A tryptophan sits in a loop of the target, a YdhG-like domain-containing protein from Bacillota, offering a broad aromatic ring to any binder that comes near. Around it lie tyrosines, histidines and several positively charged side chains. Our starting design is an 82-residue helical minibinder that meets this surface mainly with its second and third helices.

The target sequence: MWKCPKCGRSFKKENQSHYCGKAPETVDEYIHAQDEGIRDQLQSIRSVLKSELPDATEKISWSMPTYWKGHNIIHFAAAKKHIGLYPGPEAVEHFAEKLDQAGCPYSKGAIRIPCSEELPLSLIAEIAAWCRDTGNHP

The starting design: QNPYFRLFKEAMERFARILERLLRRLSPERAEERRREFLIIQAKFEMEFEEAEEDGDDEDEFEYIMEIFMRAMLQLLAEAAQ

Folding the sequences together gives this model.
């Protein structure tokens, strides 16, 4: 049993991820709220997305980092053992073969990027650029 | 089937019915945008529940995933209701 020193909630495992107080309002706050071990990977994905989407607004939508220009272009989010990337169903369909080759499971509109391996940053850049250039979105 | 996954599926069905009622007041184009957003949230949390089940995670992890899901979905519904 572990009791969070900040909020006082009890959990079975030490350092259990949970909502502890206020939800993050910025992508900086979001990333700092995540487990320390995943923060560098999240910043790497963020850097790629900002580079490919220089005209997009970075914000939090639906509890996840979001890039928006008139509509949501792409989201990403931390999970326990993966980072999710959400470019929408057209992008997933278009990149399915490259996602298979990269070992990234996917479903309609959603991609699971395993955290235990090197991030496919160039593929993530390609996906973001494709969403930007085609206007297909989530 | 894992009981949290069943609860997630039941919640998705309930949220879908609520969303469809809210969408009746929107243009077809705006309604379709909200349906696509709903499907993205669904796909995200299906993947997270699947991962937690594959890893044999405990109930605290499933409850955390459920909390994030509920907050995301309630925000979408609030936006649709305006």
């Amino acid at each position: 049993m572990w009791k969070c020193p900040k909020c006082g909630r009890s959990f079975k495992k030490e350092n259990q991820s949970h909502y502890c107080g206020k939800a993050p309002e910025t992508v900086d706050e979001y990333i700092h709220a995540q487990d320390e071990g995943i923060r560098d990977q999240l910043q790497s994905i963020r850097s790629v997305l900002k580079s490919e989407l220089p005209d997009a607004t970075e914000k939090i939508s639906w509890s996840m980092p979001t890039y928006w220009k008139g509509h949501n272009i792409i989201h990403f989010a931390a999970a326990k053992k993966h980072i999710g990337l959400y470019p929408g169903p057209e992008a997933v369909e278009h990149f399915a073969e490259k996602l298979d080759q990269a070992g990234c499971p996917y479903s309609k509109g959603a991609i699971r990027i395993p955290c235990s391996e090197e991030l496919p940053l160039s593929l993530i850049a390609e996906i973001a650029a494709w969403c930007r250039d085609t206007g297909n979105h989530p | 089937q894992n009981p949290y996954f069943r609860l997630f599926k039941e919640a998705m069905e309930r949220f879908a019915r609520i969303l469809e009622r809210l969408l009746r007041r929107l243009s077809p184009e705006r309604a379709e945008e909200r349906r696509r957003e709903f499907l993205i949230i669904q796909a995200k949390f299906e993947m997270e529940f699947e991962e937690a089940e594959e890893d044999g995670d405990d109930e605290d992890e499933f409850e955390y995933i459920m909390e994030i899901f509920m907050r995301a979905m309630l925000q979408l519904l609030a936006e649709a209701a305006q």

All structures here are modeled, so read every effect on binding as a prediction, not a measurement. Each design makes one replacement in the template, meaning the best design so far.

Binder Glu79, on the third helix, hydrogen-bonds to that tryptophan, target Trp62. Is binding diminished by changing Glu79 to Arg? Yes, it is predicted to weaken. Arginine rests against the ring but loses the hydrogen bond, probably because it cannot accept one from the ring's NH as glutamate can. Glu79 stays.

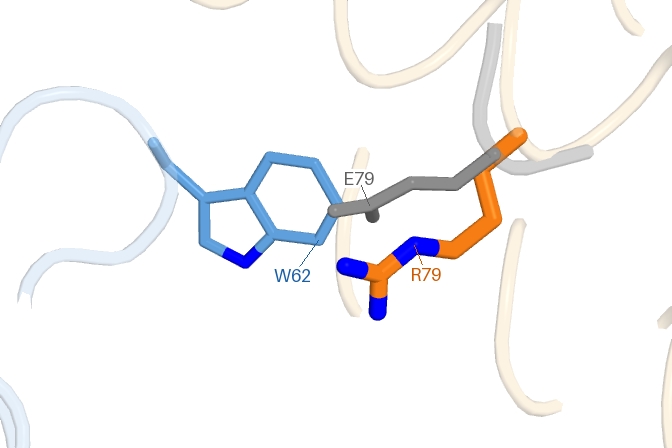
Glu79 to Arg beside target Trp62, with the old side chain gray, the new one orange and target residues blue. Only one of the repeated predictions is pictured each time, with dashes for its possible hydrogen bonds; the text goes by what most predictions agree on, which may be fewer bonds.

Binder Arg71 lies against target Tyr19. Does changing Arg71 to Ala strengthen the hold? No, predicted binding stays roughly where it was, and the template stands. Alanine only grazes Tyr19 and Ser63, suggesting that the long side chain adds little.

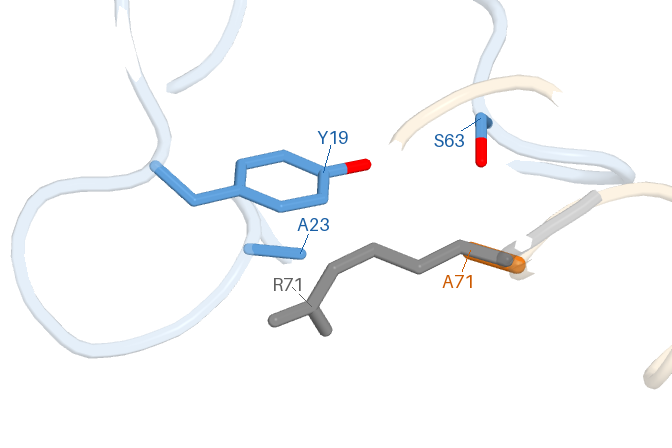
Arg71 to Ala, with target Tyr19, Ala23 and Ser63.

Binder Lys44, on the second helix, leans on target Met64 and Tyr86. Is Lys44 to Val likely to gain or lose affinity? It is predicted to lose, so lysine remains. Valine keeps Tyr86 but misses Met64, and other contacts shift. It may be too short for this spot, and its branched shape is also less suited to a helix.

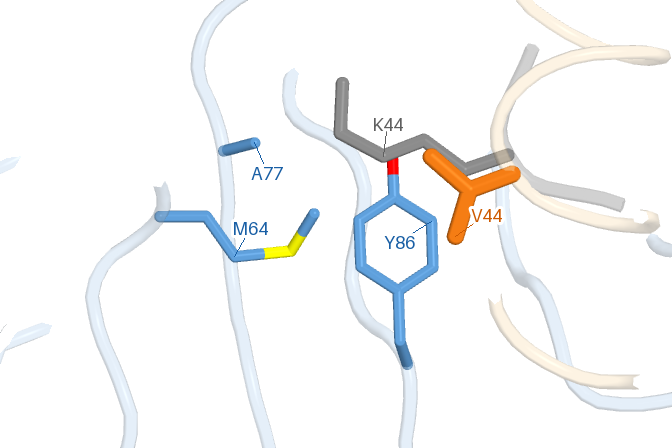
Lys44 to Val, with target Met64, Ala77 and Tyr86.

Binder Glu51 nestles against target Lys81 and His82, hydrogen-bonding to both. Does Glu51 to Ser diminish binding? No, it is undiminished in the model, and the template is unchanged. Serine loses those bonds and just brushes His82 and Arg112. Perhaps the bonds are worth little more than the ones these groups could make with water.

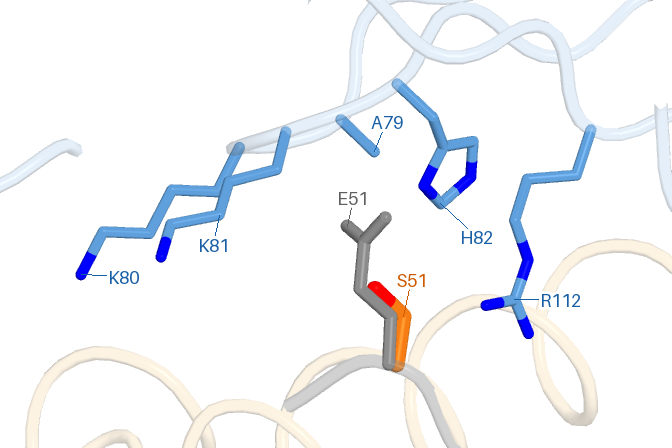
Glu51 to Ser, with target Ala79, Lys80, Lys81, His82 and Arg112.

Binder Ile40 fits against target Tyr86, Gly109 and Pro138. Does Ile40 to Lys tighten the grip? No, predicted binding gets weaker, and isoleucine is kept. Lysine leaves all of those partners for His75 and Gly88. The likely explanation is that this largely nonpolar patch suits a compact hydrocarbon better than a flexible, charged chain.

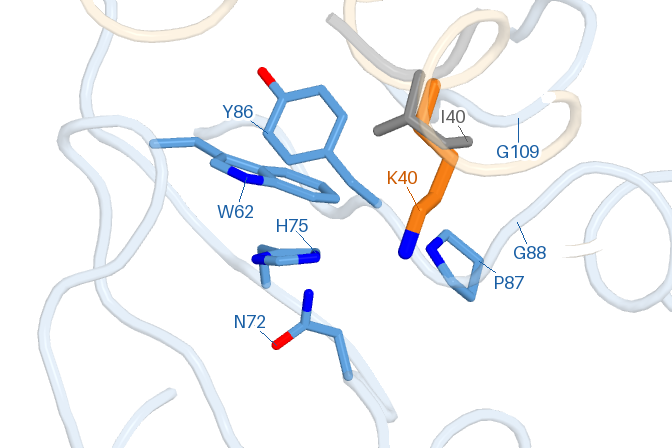
Ile40 to Lys, with target residues including His75, Tyr86, Gly88 and Gly109.

Binder Ala72 touches target Trp62. Would Ala72 to Gly gain or lose affinity? Likely neither: computed affinity holds, and so does the template. Glycine makes only glancing contact with Trp62 and Ser63. With other binder residues still around the ring, a single methyl group is apparently easy to spare.

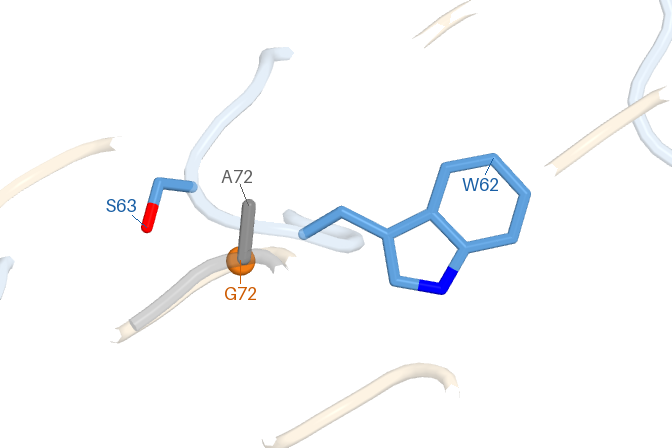
Ala72 to Gly, with target Trp62 and Ser63.

Binder Glu61 hydrogen-bonds to target Gln16 and lies alongside Lys80. Is binding reduced in the Glu61 to Ala design? Yes, the prediction is for weaker binding, so Glu61 stays. Alanine hardly reaches Gln16 and loses Lys80, while a few contacts elsewhere also disappear. Glutamate's length and negative charge probably help seat this end of the third helix beside the lysine.

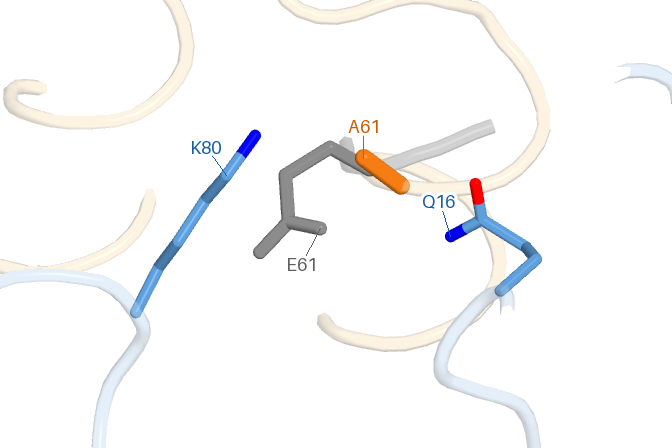
Glu61 to Ala, with target Gln16 and Lys80.

Binder Leu76 also rests on target Trp62. Does Leu76 to Phe strengthen the hold? Yes, binding is predicted to strengthen, and this design becomes the template. Phenylalanine has the same partner, so the contacts alone do not explain the gain. Plausibly, its flat aromatic ring fits the tryptophan better than leucine's branched tip does.

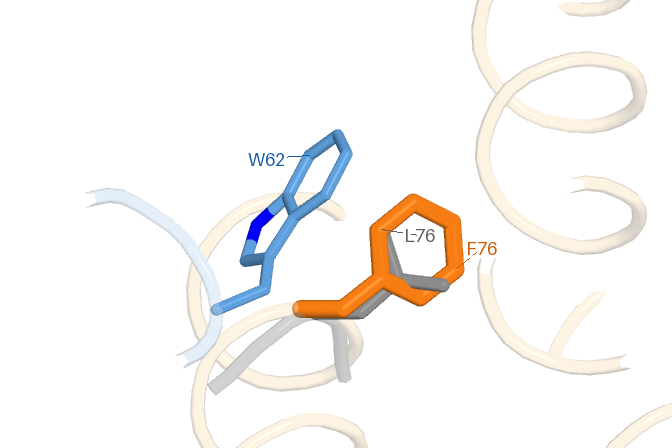
Leu76 to Phe, with target Trp62.

Binder Glu54 forms a salt bridge with target Arg112. Is Glu54 to Tyr likely to raise or lower affinity? Neither, by the prediction, and the template stays. Tyrosine finds no lasting partner on the target. The lost bridge may matter little because binder Glu50 can also pair with Arg112.

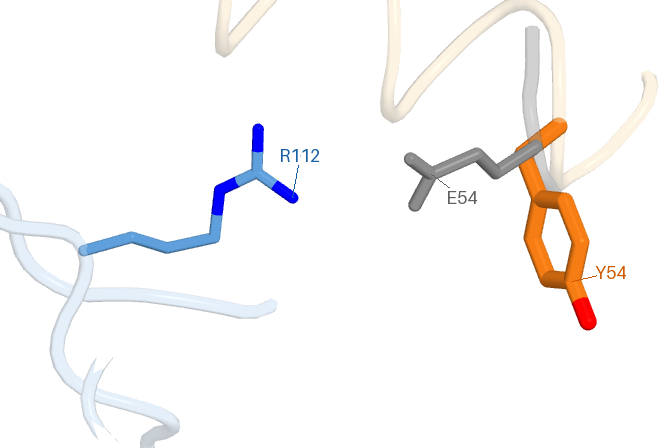
Glu54 to Tyr, with target Arg112.

Binder Arg36 touches target Pro89, forms a salt bridge with Glu90 and hydrogen-bonds to the backbone of His137. Does Arg36 to Tyr diminish binding? No, modeled binding is about the same, and the replacement is not carried forward. Tyrosine lies against Gly88, Pro89 and Pro138 and hydrogen-bonds to Glu90, while binder Ile40 loses Pro138. It looks like an even trade.

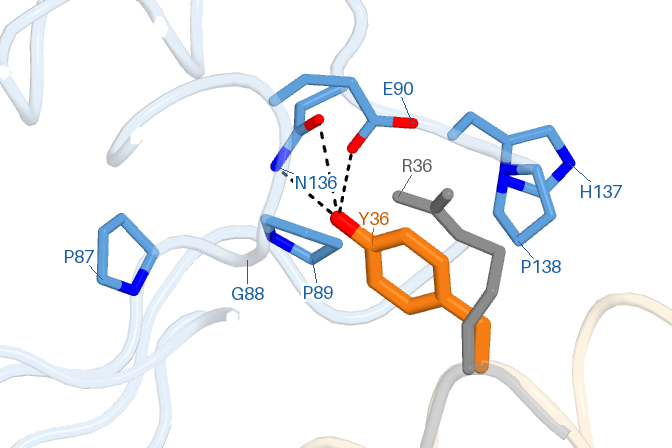
Arg36 to Tyr, with target residues including Gly88, Pro89, Glu90, His137 and Pro138.

Binder Tyr64 sits against target Ser17 and His18. Does Tyr64 to Lys improve the grip? No, predicted binding stays about level, leaving the template as it is. Lysine keeps both partners, so a ring seems unnecessary. Nearby, binder Asp58 and Asp60 gain salt bridges to target Lys13, which may offset lost contacts such as Glu61's hydrogen bond to Gln16.

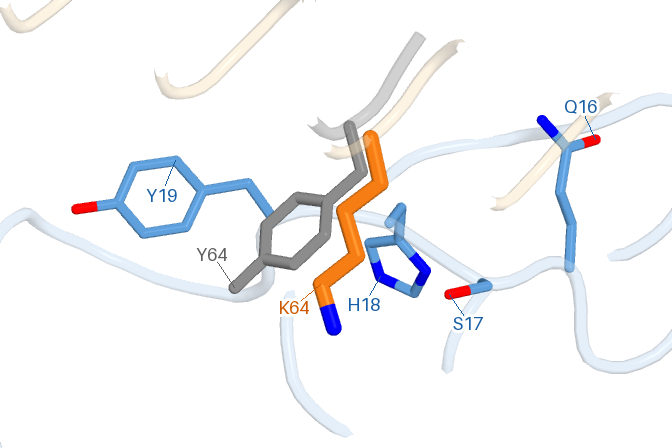
Tyr64 to Lys, with target Gln16, Ser17, His18 and Tyr19.

Binder Lys44 still lies against target Met64 and Tyr86. Is Lys44 to His likely to gain or lose affinity? It is predicted to gain, and His44 joins Phe76 in the template. Histidine keeps both partners, adds Ala77 and hydrogen-bonds to Tyr86. Binder Met47 also trades target Ala110 and Ile111 for Ala79 and His82. The ring probably supplies the reach that valine lacked, plus a polar group well placed for the tyrosine.

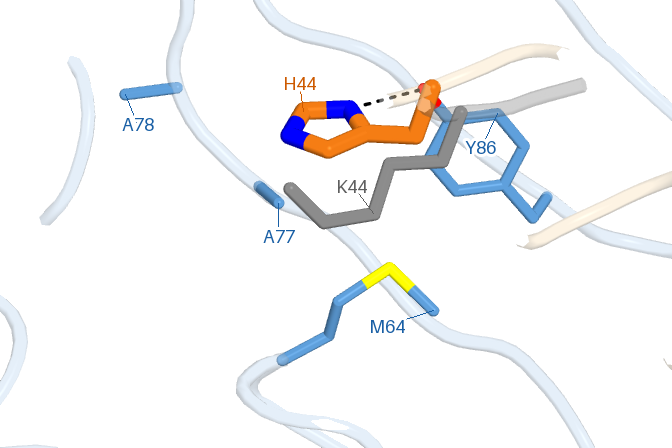
Lys44 to His, with target Met64, Ala77, Ala78 and Tyr86.

In this template, binder Asp55 only skims target Lys80. Is binding diminished by Asp55 to Phe? No, it is expected to hold steady, and the template is unchanged. Phenylalanine does settle against Lys80, but a flexible lysine presumably offers too little firm surface to reward a ring.

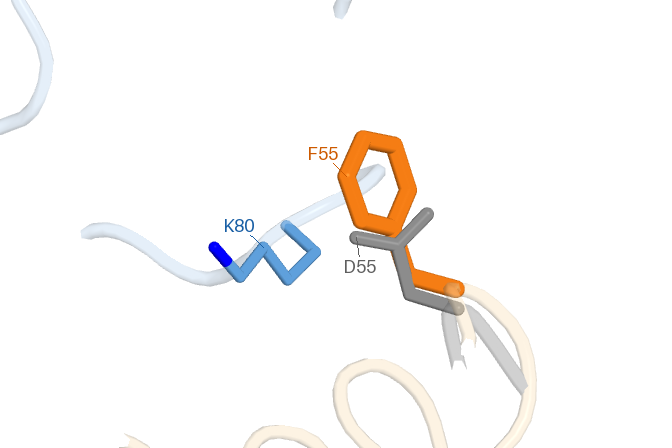
Asp55 to Phe, with target Lys80.

Binder Glu50 makes a salt bridge with target Arg112. Does Glu50 to Arg strengthen binding? No, the prediction hardly moves, and Glu50 remains. The new arginine has no stable contact with the target. It may simply turn toward water and avoid the like charge, and the lost bridge seems to have contributed little.

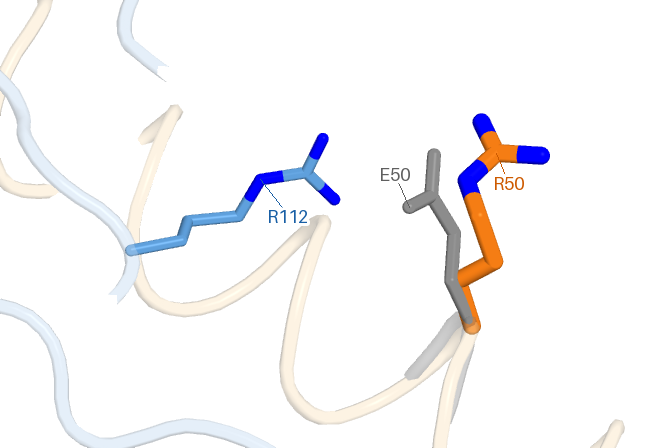
Glu50 to Arg, with target Arg112.

Binder His44 contacts target Met64, Ala77 and Tyr86, hydrogen-bonding to the tyrosine. Would His44 to Val gain or lose affinity? The model points to a loss, so histidine stays. Valine retains only Tyr86, without the hydrogen bond, and neighboring Ile40 slips off that tyrosine. As when it replaced lysine, valine seems too short to span the patch.

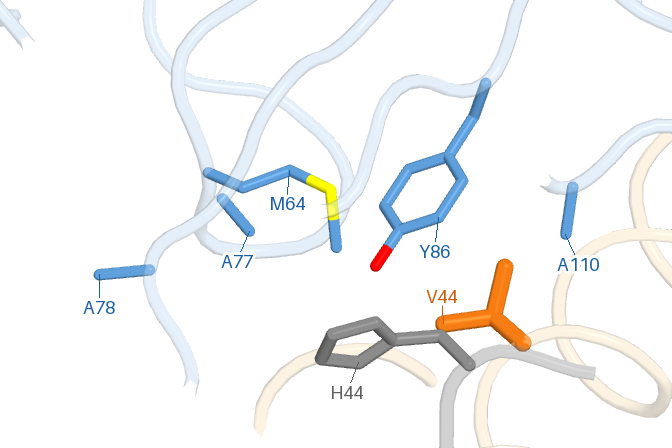
His44 to Val, with target Met64, Ala77, Ala78, Tyr86 and Ala110.

Binder Asp58, in the loop between the second and third helices, touches target Lys12. Does Asp58 to Gln reduce binding? No, predicted binding is undiminished, and the template stands. Glutamine makes no persistent contact, but binder Asp55 gains a salt bridge to target Lys80. The acidic residues here may be able to compensate for one another.

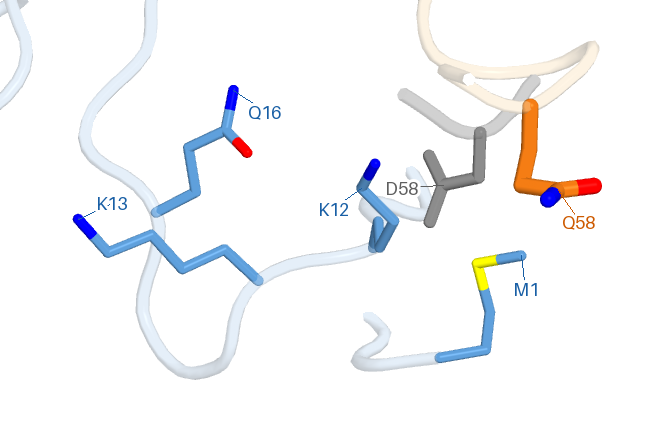
Asp58 to Gln, with target Met1, Lys12, Lys13 and Gln16.

Binder Arg36 rests on target Pro89 and pairs with Glu90. Does Arg36 to Glu strengthen the hold? No, computed binding stays much as it was, and arginine is kept. Glutamate touches Pro89 and Lys108 while sitting near the like-charged Glu90. Since tyrosine was tolerated too, the original salt bridge appears dispensable.

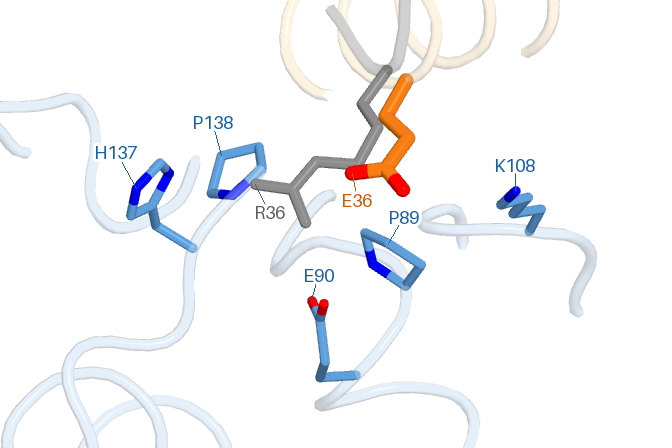
Arg36 to Glu, with target Pro89, Glu90, Lys108, His137 and Pro138.

The best design overall carries two replacements, Leu76 to Phe and Lys44 to His. It is predicted to bind better than the starting design, and its interface is modeled with confidence.

The final sequence: QNPYFRLFKEAMERFARILERLLRRLSPERAEERRREFLIIQAHFEMEFEEAEEDGDDEDEFEYIMEIFMRAMLQFLAEAAQ

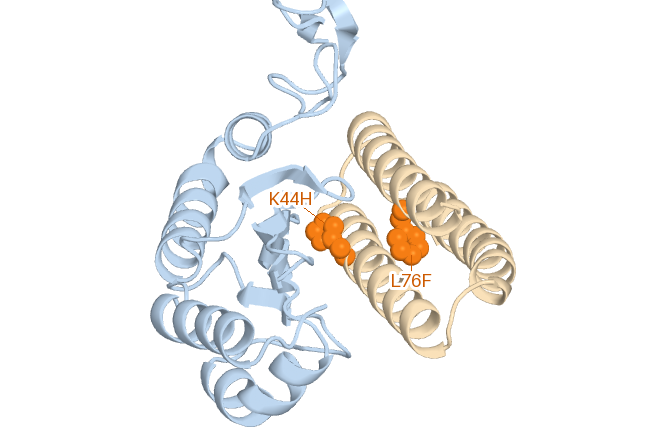
The final complex, with the target pale blue, the binder pale orange and the side chains that differ from the start as orange spheres.

So what does this target want from a binder? The predictions favor careful fits around target Trp62 and Tyr86. At Trp62, they favor an aromatic ring at binder position 76 and a hydrogen-bond acceptor, glutamate, at 79. At Tyr86, they favor nonpolar isoleucine at 40 and histidine at 44, which reaches Met64 and Ala77 while hydrogen-bonding to the tyrosine. Glutamate at 61, beside target Gln16 and Lys80, is also worth keeping.

The same predictions argue against lysine at binder position 40, arginine at 79, valine at 44 and alanine at 61. Positions 36, 50, 51, 54, 55, 58, 64, 71 and 72 each tolerate the single replacements tried, even when a salt bridge or hydrogen bond is lost, but none yields a clear predicted gain.